Mutating a nanobody against a Variovorax DUF7281 protein

The target was a DUF7281 domain-containing protein from Variovorax, or possibly one domain of it: MPYEVLLVCENLEPLLQLHEFTWLNEHVKGRPCMAIYRGGPRLFGTDAAARLLAHDDRPTLAFFDFDPKGLSMAASLPRREAVCLPPWPALREAVLAQKRTHLYTNSYQHSSAHLDAVDDASITLAWGRLRSLATGLNQEGFPR

The starting nanobody, numbered sequentially along its chain, was: EVQLVESGGGLVQAGGSLRLSCVASGIIVRILSMAWYRQPPGNERDWVATIFKENTKYADSVKGRFTVSRDNAKNTLYLQMNSLEPEDTATYYCWDYFNQIWGQGTLVTVSS

Predicted structure:
């Protein structure tokens, strides 16, 4: 099946519920899109996703948690065209309402040096916003 | 699945040098960002150096003495450690920012 862009999703449940995140269209831009689960060491399909990322040359969209770990993975994603996050006003409101501060603090030490080194405008913007709140949000908590 | 294996650790006299290697194996996505960390005995893991594409960053304690590099054809990350001090004694780990995995570690002991 032809597709023009590859969306890489960190978590399986949001991948199964992609249609609920209507704001994703801001990044997909009406293109034929293949969505894949990034995979984990304990889940099936990991080899297929890794092979697709290694051998496909289409642009990628990073659909990850809004926390230092998620941004660090997004920065490392090959051929990444966008960091897929809800519109900032809605994202900011959701972060402040849900107060999942441990998502920020738990991965800050492992990710901050990397994120400070990245010279990518979309990562730099998202990292600055994340630092200004000092709290994060998992994909399941993203506004729809 | 990606696995990381460090090697090259050992016992070295202060002022000496070692080169550590970290080999990535499995189905390899091109790795844009990797790092070295170290864990001194009885302490937490400390960041040592990061490589992102062609950019490198170092912790202040190792600047000028340590150099991170990589060979993409061999999927190998290197840490060249020069002018070693007893305070550099630690288990050294490589870290893959995309896959979020650690290697097993390799022990470096610097004797006075």
């Amino acid at each position: 099946m032809p597709y023009e862009v590859l969306l890489v999703c960190e978590n399986l449940e949001p991948l199964l519920q992609l249609h609920e995140f209507t704001w994703l269209n801001e990044h997909v831009k009406g293109r034929p899109c293949m969505a894949i689960y990034r995979g984990g060491p304990r889940l099936f399909g990991t080899d297929a996703a890794a092979r697709l990322l290694a051998h496909d040359d289409r642009p990628t969209l990073a659909f990850f948690d809004f926390d230092p770990k998620g941004l660090s993975m997004a920065a490392s994603l090959p051929r990444r065209e966008a960091v897929c996050l809800p519109p900032w006003p809605a994202l900011r409101e959701a972060v402040l309402a849900q107060k999942r501060t441990h998502l920020y603090t738990n991965s800050y030490q492992h990710s901050s040096a990397h994120l400070d080194a990245v010279d990518d405008a979309s990562i730099t913007l998202a990292w600055g916003r994340l630092r200004s709140l000092a709290t994060g949000l998992n994909q399941e908590g993203f506004p729809r | 699945e990606v696995q990381l294996v460090e090697s090259g650790g050992g016992l070295v006299q202060a002022g000496g040098s070692l080169r550590l290697s970290c080999v990535a194996s499995g189905i390899i996505v091109r790795i844009l960002s990797m790092a070295w960390y170290r864990q001194p005995p009885g302490n937490e893991r400390d960041w040592v150096a990061t490589i992102f594409k062609e950019n490198t960053k170092y912790a202040d304690s190792v600047k000028g003495r340590f150099t991170v590099s990589r060979d993409n054809a061999k999927n190998t990350l290197y840490l060249q450690m020069n002018s070693l001090e007893p305070e550099d004694t630690a288990t050294y780990y490589c870290w893959d920012y995309f896959n979020q995995i650690w290697g097993q570690g390799t022990l470096v002991t610097v004797s006075s």

All structures and binding outcomes described here were computed, not measured.

When introduced into this binder, Ile27Leu, Val29Pro and Ser33Asn had essentially no effect on predicted binding. All lay in CDR1, the first binding loop. Leu27 lost isoleucine's contacts with target Asp47, Ala50 and Arg51, and Pro29 kept only target Ala50. Asn33 rested against target Ser76 and His114 without serine's hydrogen bonds. The contacts did not explain why these losses were tolerated. The starting design was retained.

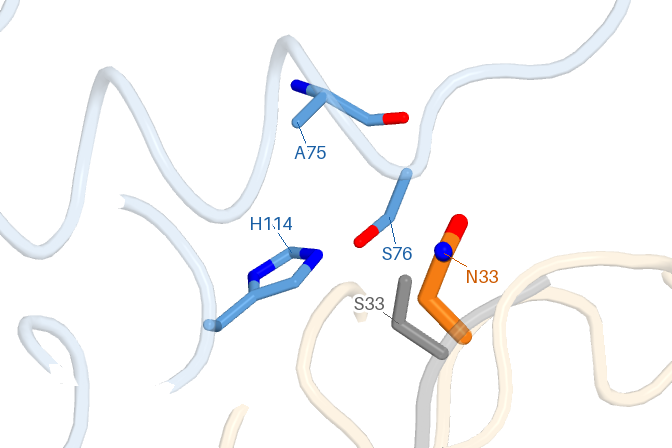
Ser33Asn is shown with target Ala75, Ser76 and His114, the old side chain in gray, the new in orange and the target in blue. Dashes in these pictures mark polar contacts in a single prediction; the text follows the consensus of the predictions, so the two can differ.

After Gly26Tyr and Phe52Leu, the predicted affinity was higher. In CDR1, Tyr26 grazed target Asp47, where glycine had made no stable contact. In CDR2, the smaller Leu52 met target Ala117 instead of His114 and Val118. Binder Val2 and Ile31 also gained target Thr46 and Pro78, respectively, although Ile27 lost some packing. Either mutation could have been responsible, and both were carried forward.

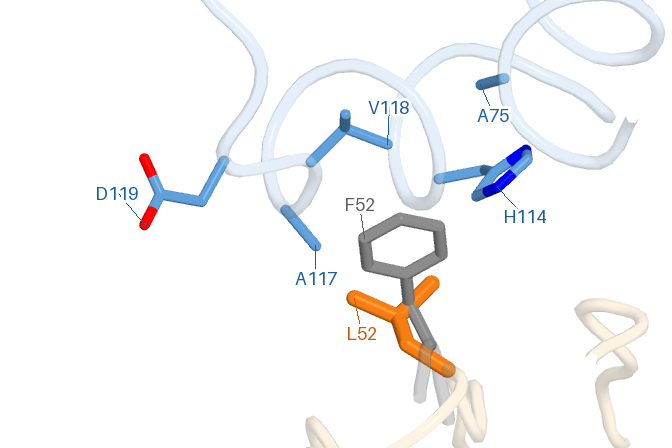
Phe52Leu is shown with target His114, Ala117 and Val118.

Introduced into the binder, Ser33Thr, Thr50Phe and Tyr97Asn gave a modelled affinity that was severely compromised. The original residues, one from each binding loop, had converged on target His114: Ser33 hydrogen-bonded to it, Thr50 brushed it and Tyr97 lay against it. Disturbing this cluster probably mattered, but the variant could not be placed reliably on the target and was discarded.

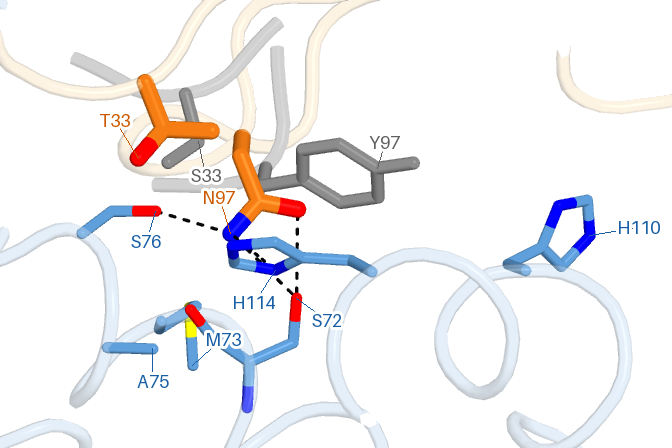
Tyr97Asn and Ser33Thr are shown with target Ser76, His110 and His114.

Next to the best design so far, the variant with Ser33Leu, Tyr97Met and Asn99Glu was predicted to bind far worse. It removed the hydroxyl and aromatic ring that had met target His114, and put a charge where Asn99 had skimmed target Arg38 and Pro41. No dependable bound structure emerged to show new contacts, and the mutations were dropped.

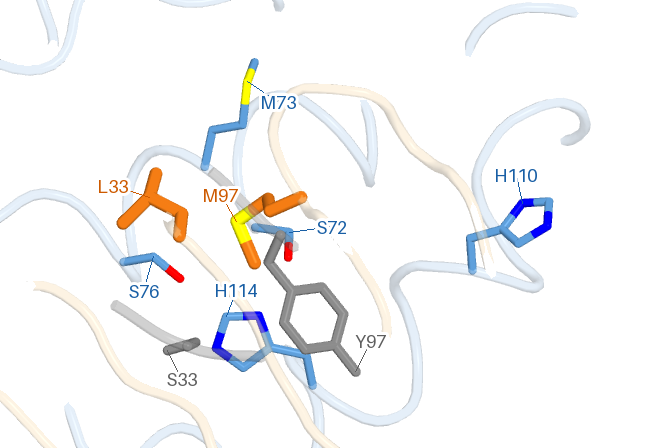
Tyr97Met and Ser33Leu are shown with target Ser72, Ser76 and His114.

When the binder took on Ser33Ala and Thr50Asn, the result was a large predicted loss of binding. Ala33 could not make serine's hydrogen bond to target His114, and Asn50 only brushed that helix. Binder Tyr37 also stopped pressing against target His110. Asparagine had been tolerated at position 33, so the missing bond alone seemed an incomplete explanation. Neither mutation was kept.

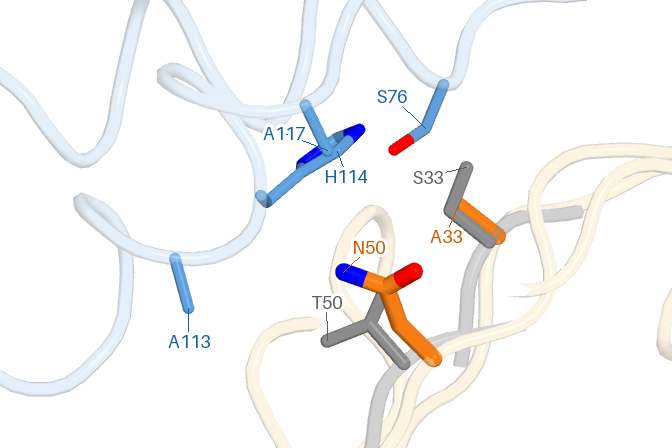
Ser33Ala and Thr50Asn are shown with target Ser76, Ala113, His114 and Ala117.

Introduced into the best design so far, Ile31Leu, Tyr97Phe and Phe98Glu produced a large loss in computed binding. In CDR3, Phe98 had nestled among target Arg38, Leu53, Met73, Ser76 and Leu77. Burying a carboxylate in that largely hydrophobic patch was probably costly, although the other mutations may have contributed. The variant had no trustworthy placement and was set aside.

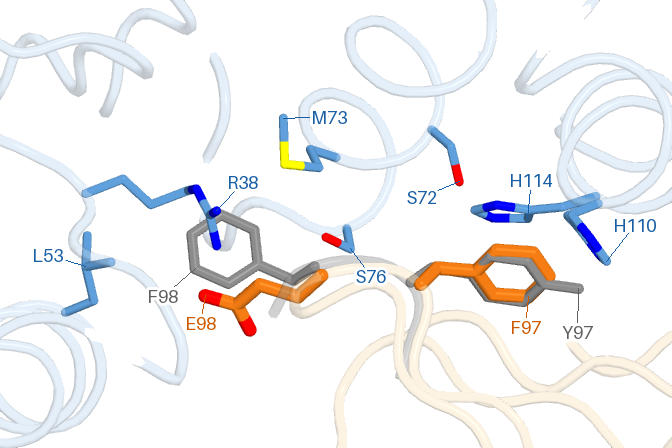
Phe98Glu and Tyr97Phe are shown with target Arg38, Leu53, Met73 and His114.

When introduced into the binder, Val29Ser, Phe98Tyr and Asn99Tyr improved predicted binding. Tyr98 kept an aromatic ring against target Arg38, Leu53 and Leu77, along with its backbone hydrogen bond to Arg38. The larger Tyr99 reached target Ala50. Ser29 gave up valine's contacts with target Ala54 and Pro78, but binder Ile27 and Arg30 now met Ala54, and Arg30 hydrogen-bonded to the backbone of target Asp56. The gain could have come from either loop, and all three mutations were carried forward.

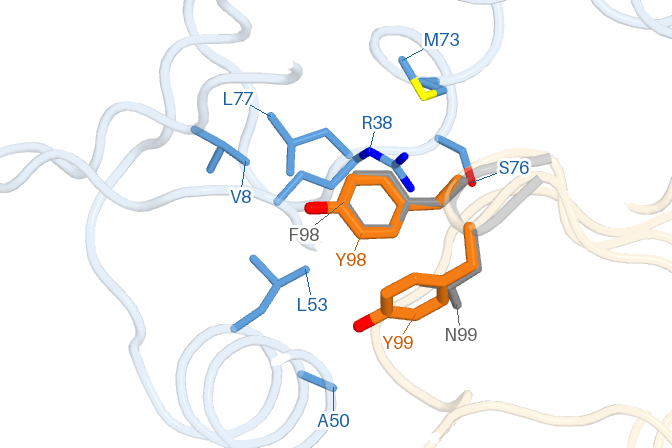
Phe98Tyr and Asn99Tyr are shown with target Arg38, Ala50, Leu53 and Leu77.

After Leu32Trp and Gln100Met, the expected affinity was much lower. Leu32 had fitted against target Ser76, Leu77 and Pro78, with a backbone-to-backbone hydrogen bond to Ser76. Trp32 retained only Pro78, and binder Ser33 lost its own backbone bond to Ser76. Because Met100 preserved glutamine's contacts with target Lys69 and Met73, the bulky tryptophan was the likelier cause. Both were dropped.

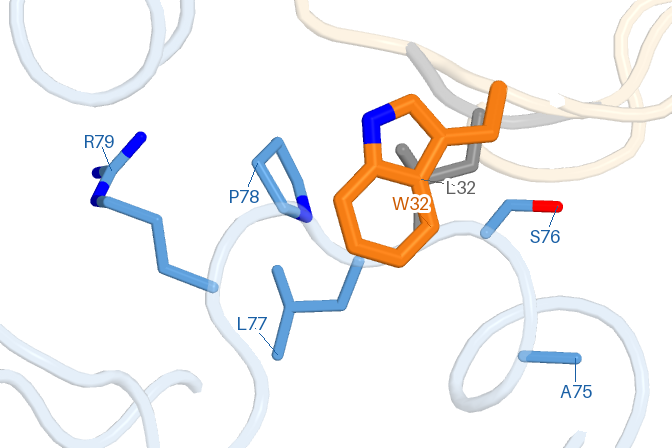
Leu32Trp is shown with target Ser76, Leu77 and Pro78.

Introduced into the binder, Ile31Leu, Leu32Ile and Tyr97Trp gave a sharply reduced predicted affinity. Leu31 gained target Pro78, and Trp97 spread beyond target His114 to Ser72, His110 and Ser111. Ile32, however, merely grazed target Ser76 and lost the backbone bond, perhaps because branching near the backbone changed its fit. Added contacts did not rescue this variant, and it was discarded.

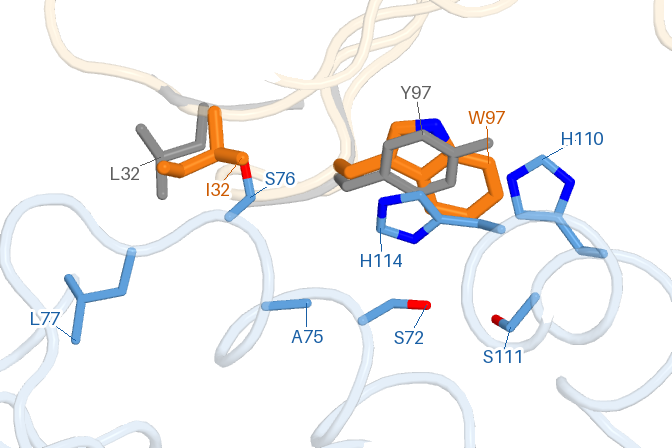
Tyr97Trp and Leu32Ile are shown with target Ser72, Ser76, His110 and His114.

Next to the best design so far, the variant with Arg30Glu and Leu32His was predicted to bind worse. Arg30 had formed a salt bridge with target Asp57 and hydrogen bonds to the target backbone at Ala54 and Asp56. Glu30, with the opposite charge, made no lasting contact, while His32 only skimmed target Ser76. Either could have loosened CDR1, and neither was kept.

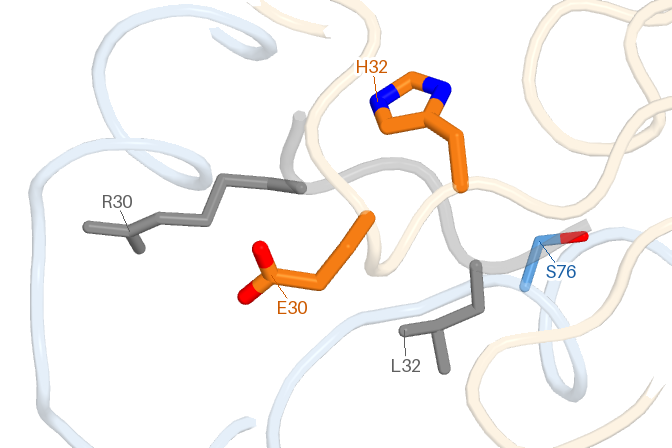
Arg30Glu and Leu32His are shown with target Ser76, the old binder overlaid on the new pose.

When the binder took on Lys57Val and Trp95His, the result was an improvement in modelled binding. Val57 in CDR2 sat against target Ala117, as lysine had, and His95 in CDR3 touched target His110 as lightly as tryptophan had. These unchanged contacts did not explain the gain. Both mutations were carried forward.

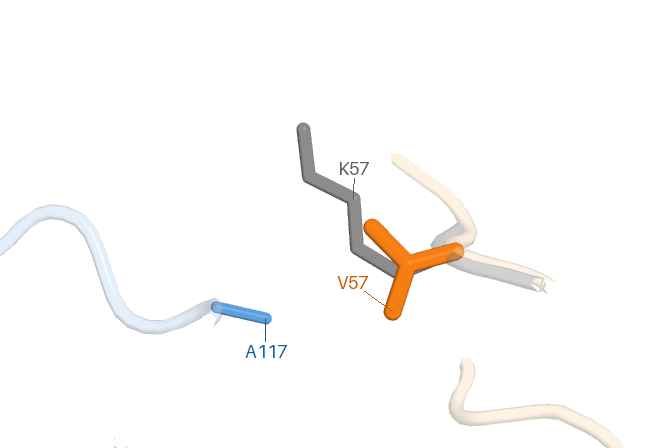
Lys57Val is shown with target Ala117.

Introduced into the best design so far, Arg30Asp, Ile31Met and Tyr99Glu produced a loss in predicted binding. Asp30 forfeited the salt bridge to target Asp57, and Glu99 kept its backbone bond to target Arg38 but left Ala50. Met31 reached target Pro78 and Arg79, yet binder Leu32 came away from target Ser76 and Leu77. An acid again seemed poorly suited to position 30, and the variant was dropped.

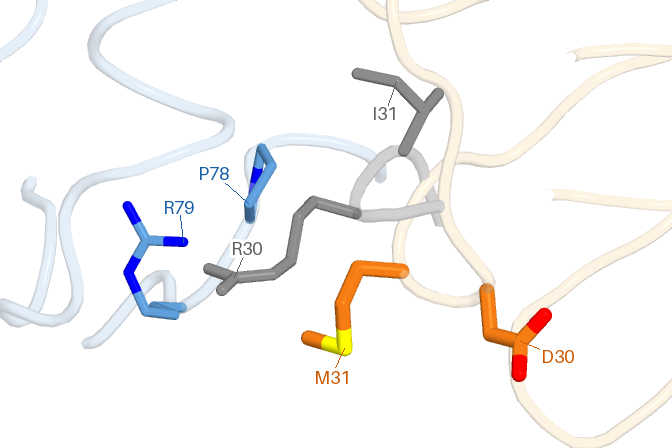
Arg30Asp and Ile31Met are shown with target Pro78 and Arg79, the old binder overlaid on the new pose.

When introduced into the binder, Leu32Phe and Tyr97Phe impaired computed binding. Phe97 preserved tyrosine's packing against target Ser72 and His114. Phe32, like tryptophan earlier, held only target Pro78 and lost the backbone bond to Ser76. That pointed to position 32, without excluding a role for the tyrosine hydroxyl. Neither mutation was retained.

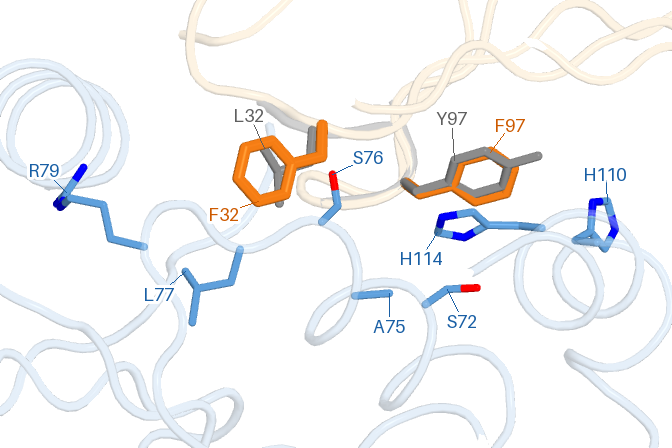
Leu32Phe and Tyr97Phe are shown with target Ser72, Ser76, Leu77 and His114.

After Leu52Ser and Tyr97Lys, the predicted affinity was far lower. The small, polar Ser52 lost leucine's contact with target Ala117. Lys97 stayed against target His114 and hydrogen-bonded to the backbone of His110, but left Ser72. The new bond apparently could not make up for the lost packing, and the variant was set aside.

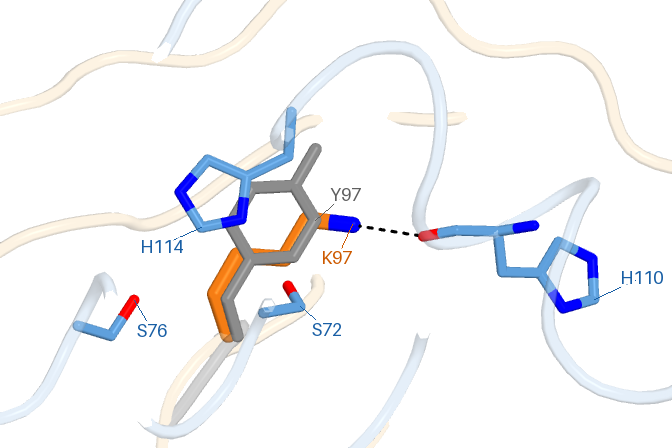
Tyr97Lys is shown with target Ser72, His110 and His114.

Introduced into the binder, Arg30Glu and Tyr97Thr gave a modelled affinity that was badly compromised. Glu30 again made no stable contact, and the short Thr97 kept target Ser72 but not His114. The binder shifted, and its Glu1 and Leu32 lost their backbone bonds to target Asp47 and Ser76, respectively. Weakening two separate anchors may have let it slide. The mutations were not kept.

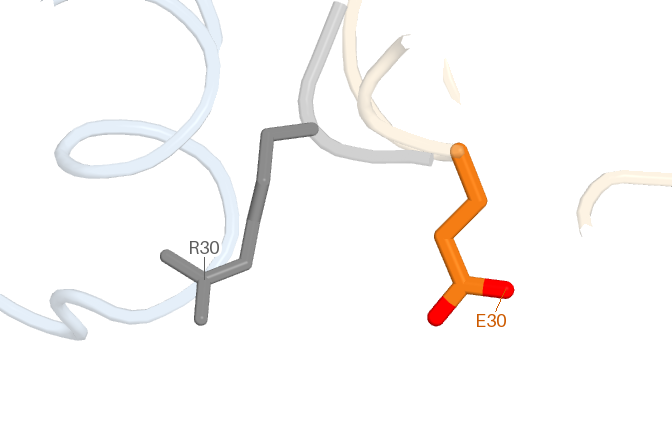
Arg30Glu is shown with the old binder overlaid on the new pose.

The best design overall combined Gly26Tyr, Val29Ser, Phe52Leu, Lys57Val, Trp95His, Phe98Tyr and Asn99Tyr. Its interface was modelled with confidence, and it was predicted to bind far better than the starting nanobody. Its sequence was: EVQLVESGGGLVQAGGSLRLSCVASYIISRILSMAWYRQPPGNERDWVATILKENTVYADSVKGRFTVSRDNAKNTLYLQMNSLEPEDTATYYCHDYYYQIWGQGTLVTVSS

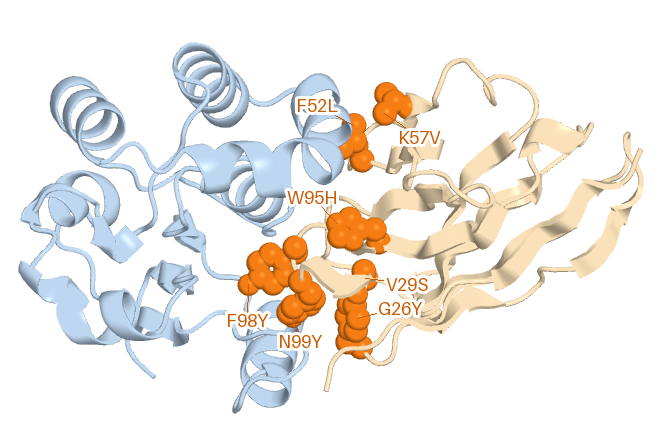
The final complex is shown with the target in pale blue, the binder in pale orange and the mutated side chains as orange spheres.

Because mutations always came in groups, the preferences at individual positions remained inferences. In CDR1, the predictions favored arginine at 30 facing target Asp56 and Asp57, leucine at 32 fitted against target Ser76 through Pro78, and a small polar residue at 33 beside target His114. In CDR3, they favored tyrosine at 97 against the same histidine, an aromatic ring at 98 among target Arg38, Leu53 and Leu77, and tyrosine at 99 against target Ala50. Aliphatic residues at 52 and 57 suited target Ala117, while the binder's framework residues Tyr37, Trp47 and Trp102 covered target His110 and Ala113.

The predictions disfavored acids at binder positions 30 and 98, rings or branching near the backbone at 32, and every variant that replaced Tyr97. They tolerated change more readily at 27 and 29, and favored designs that kept the binder's backbone hydrogen bonds to target Ser76 and Arg38.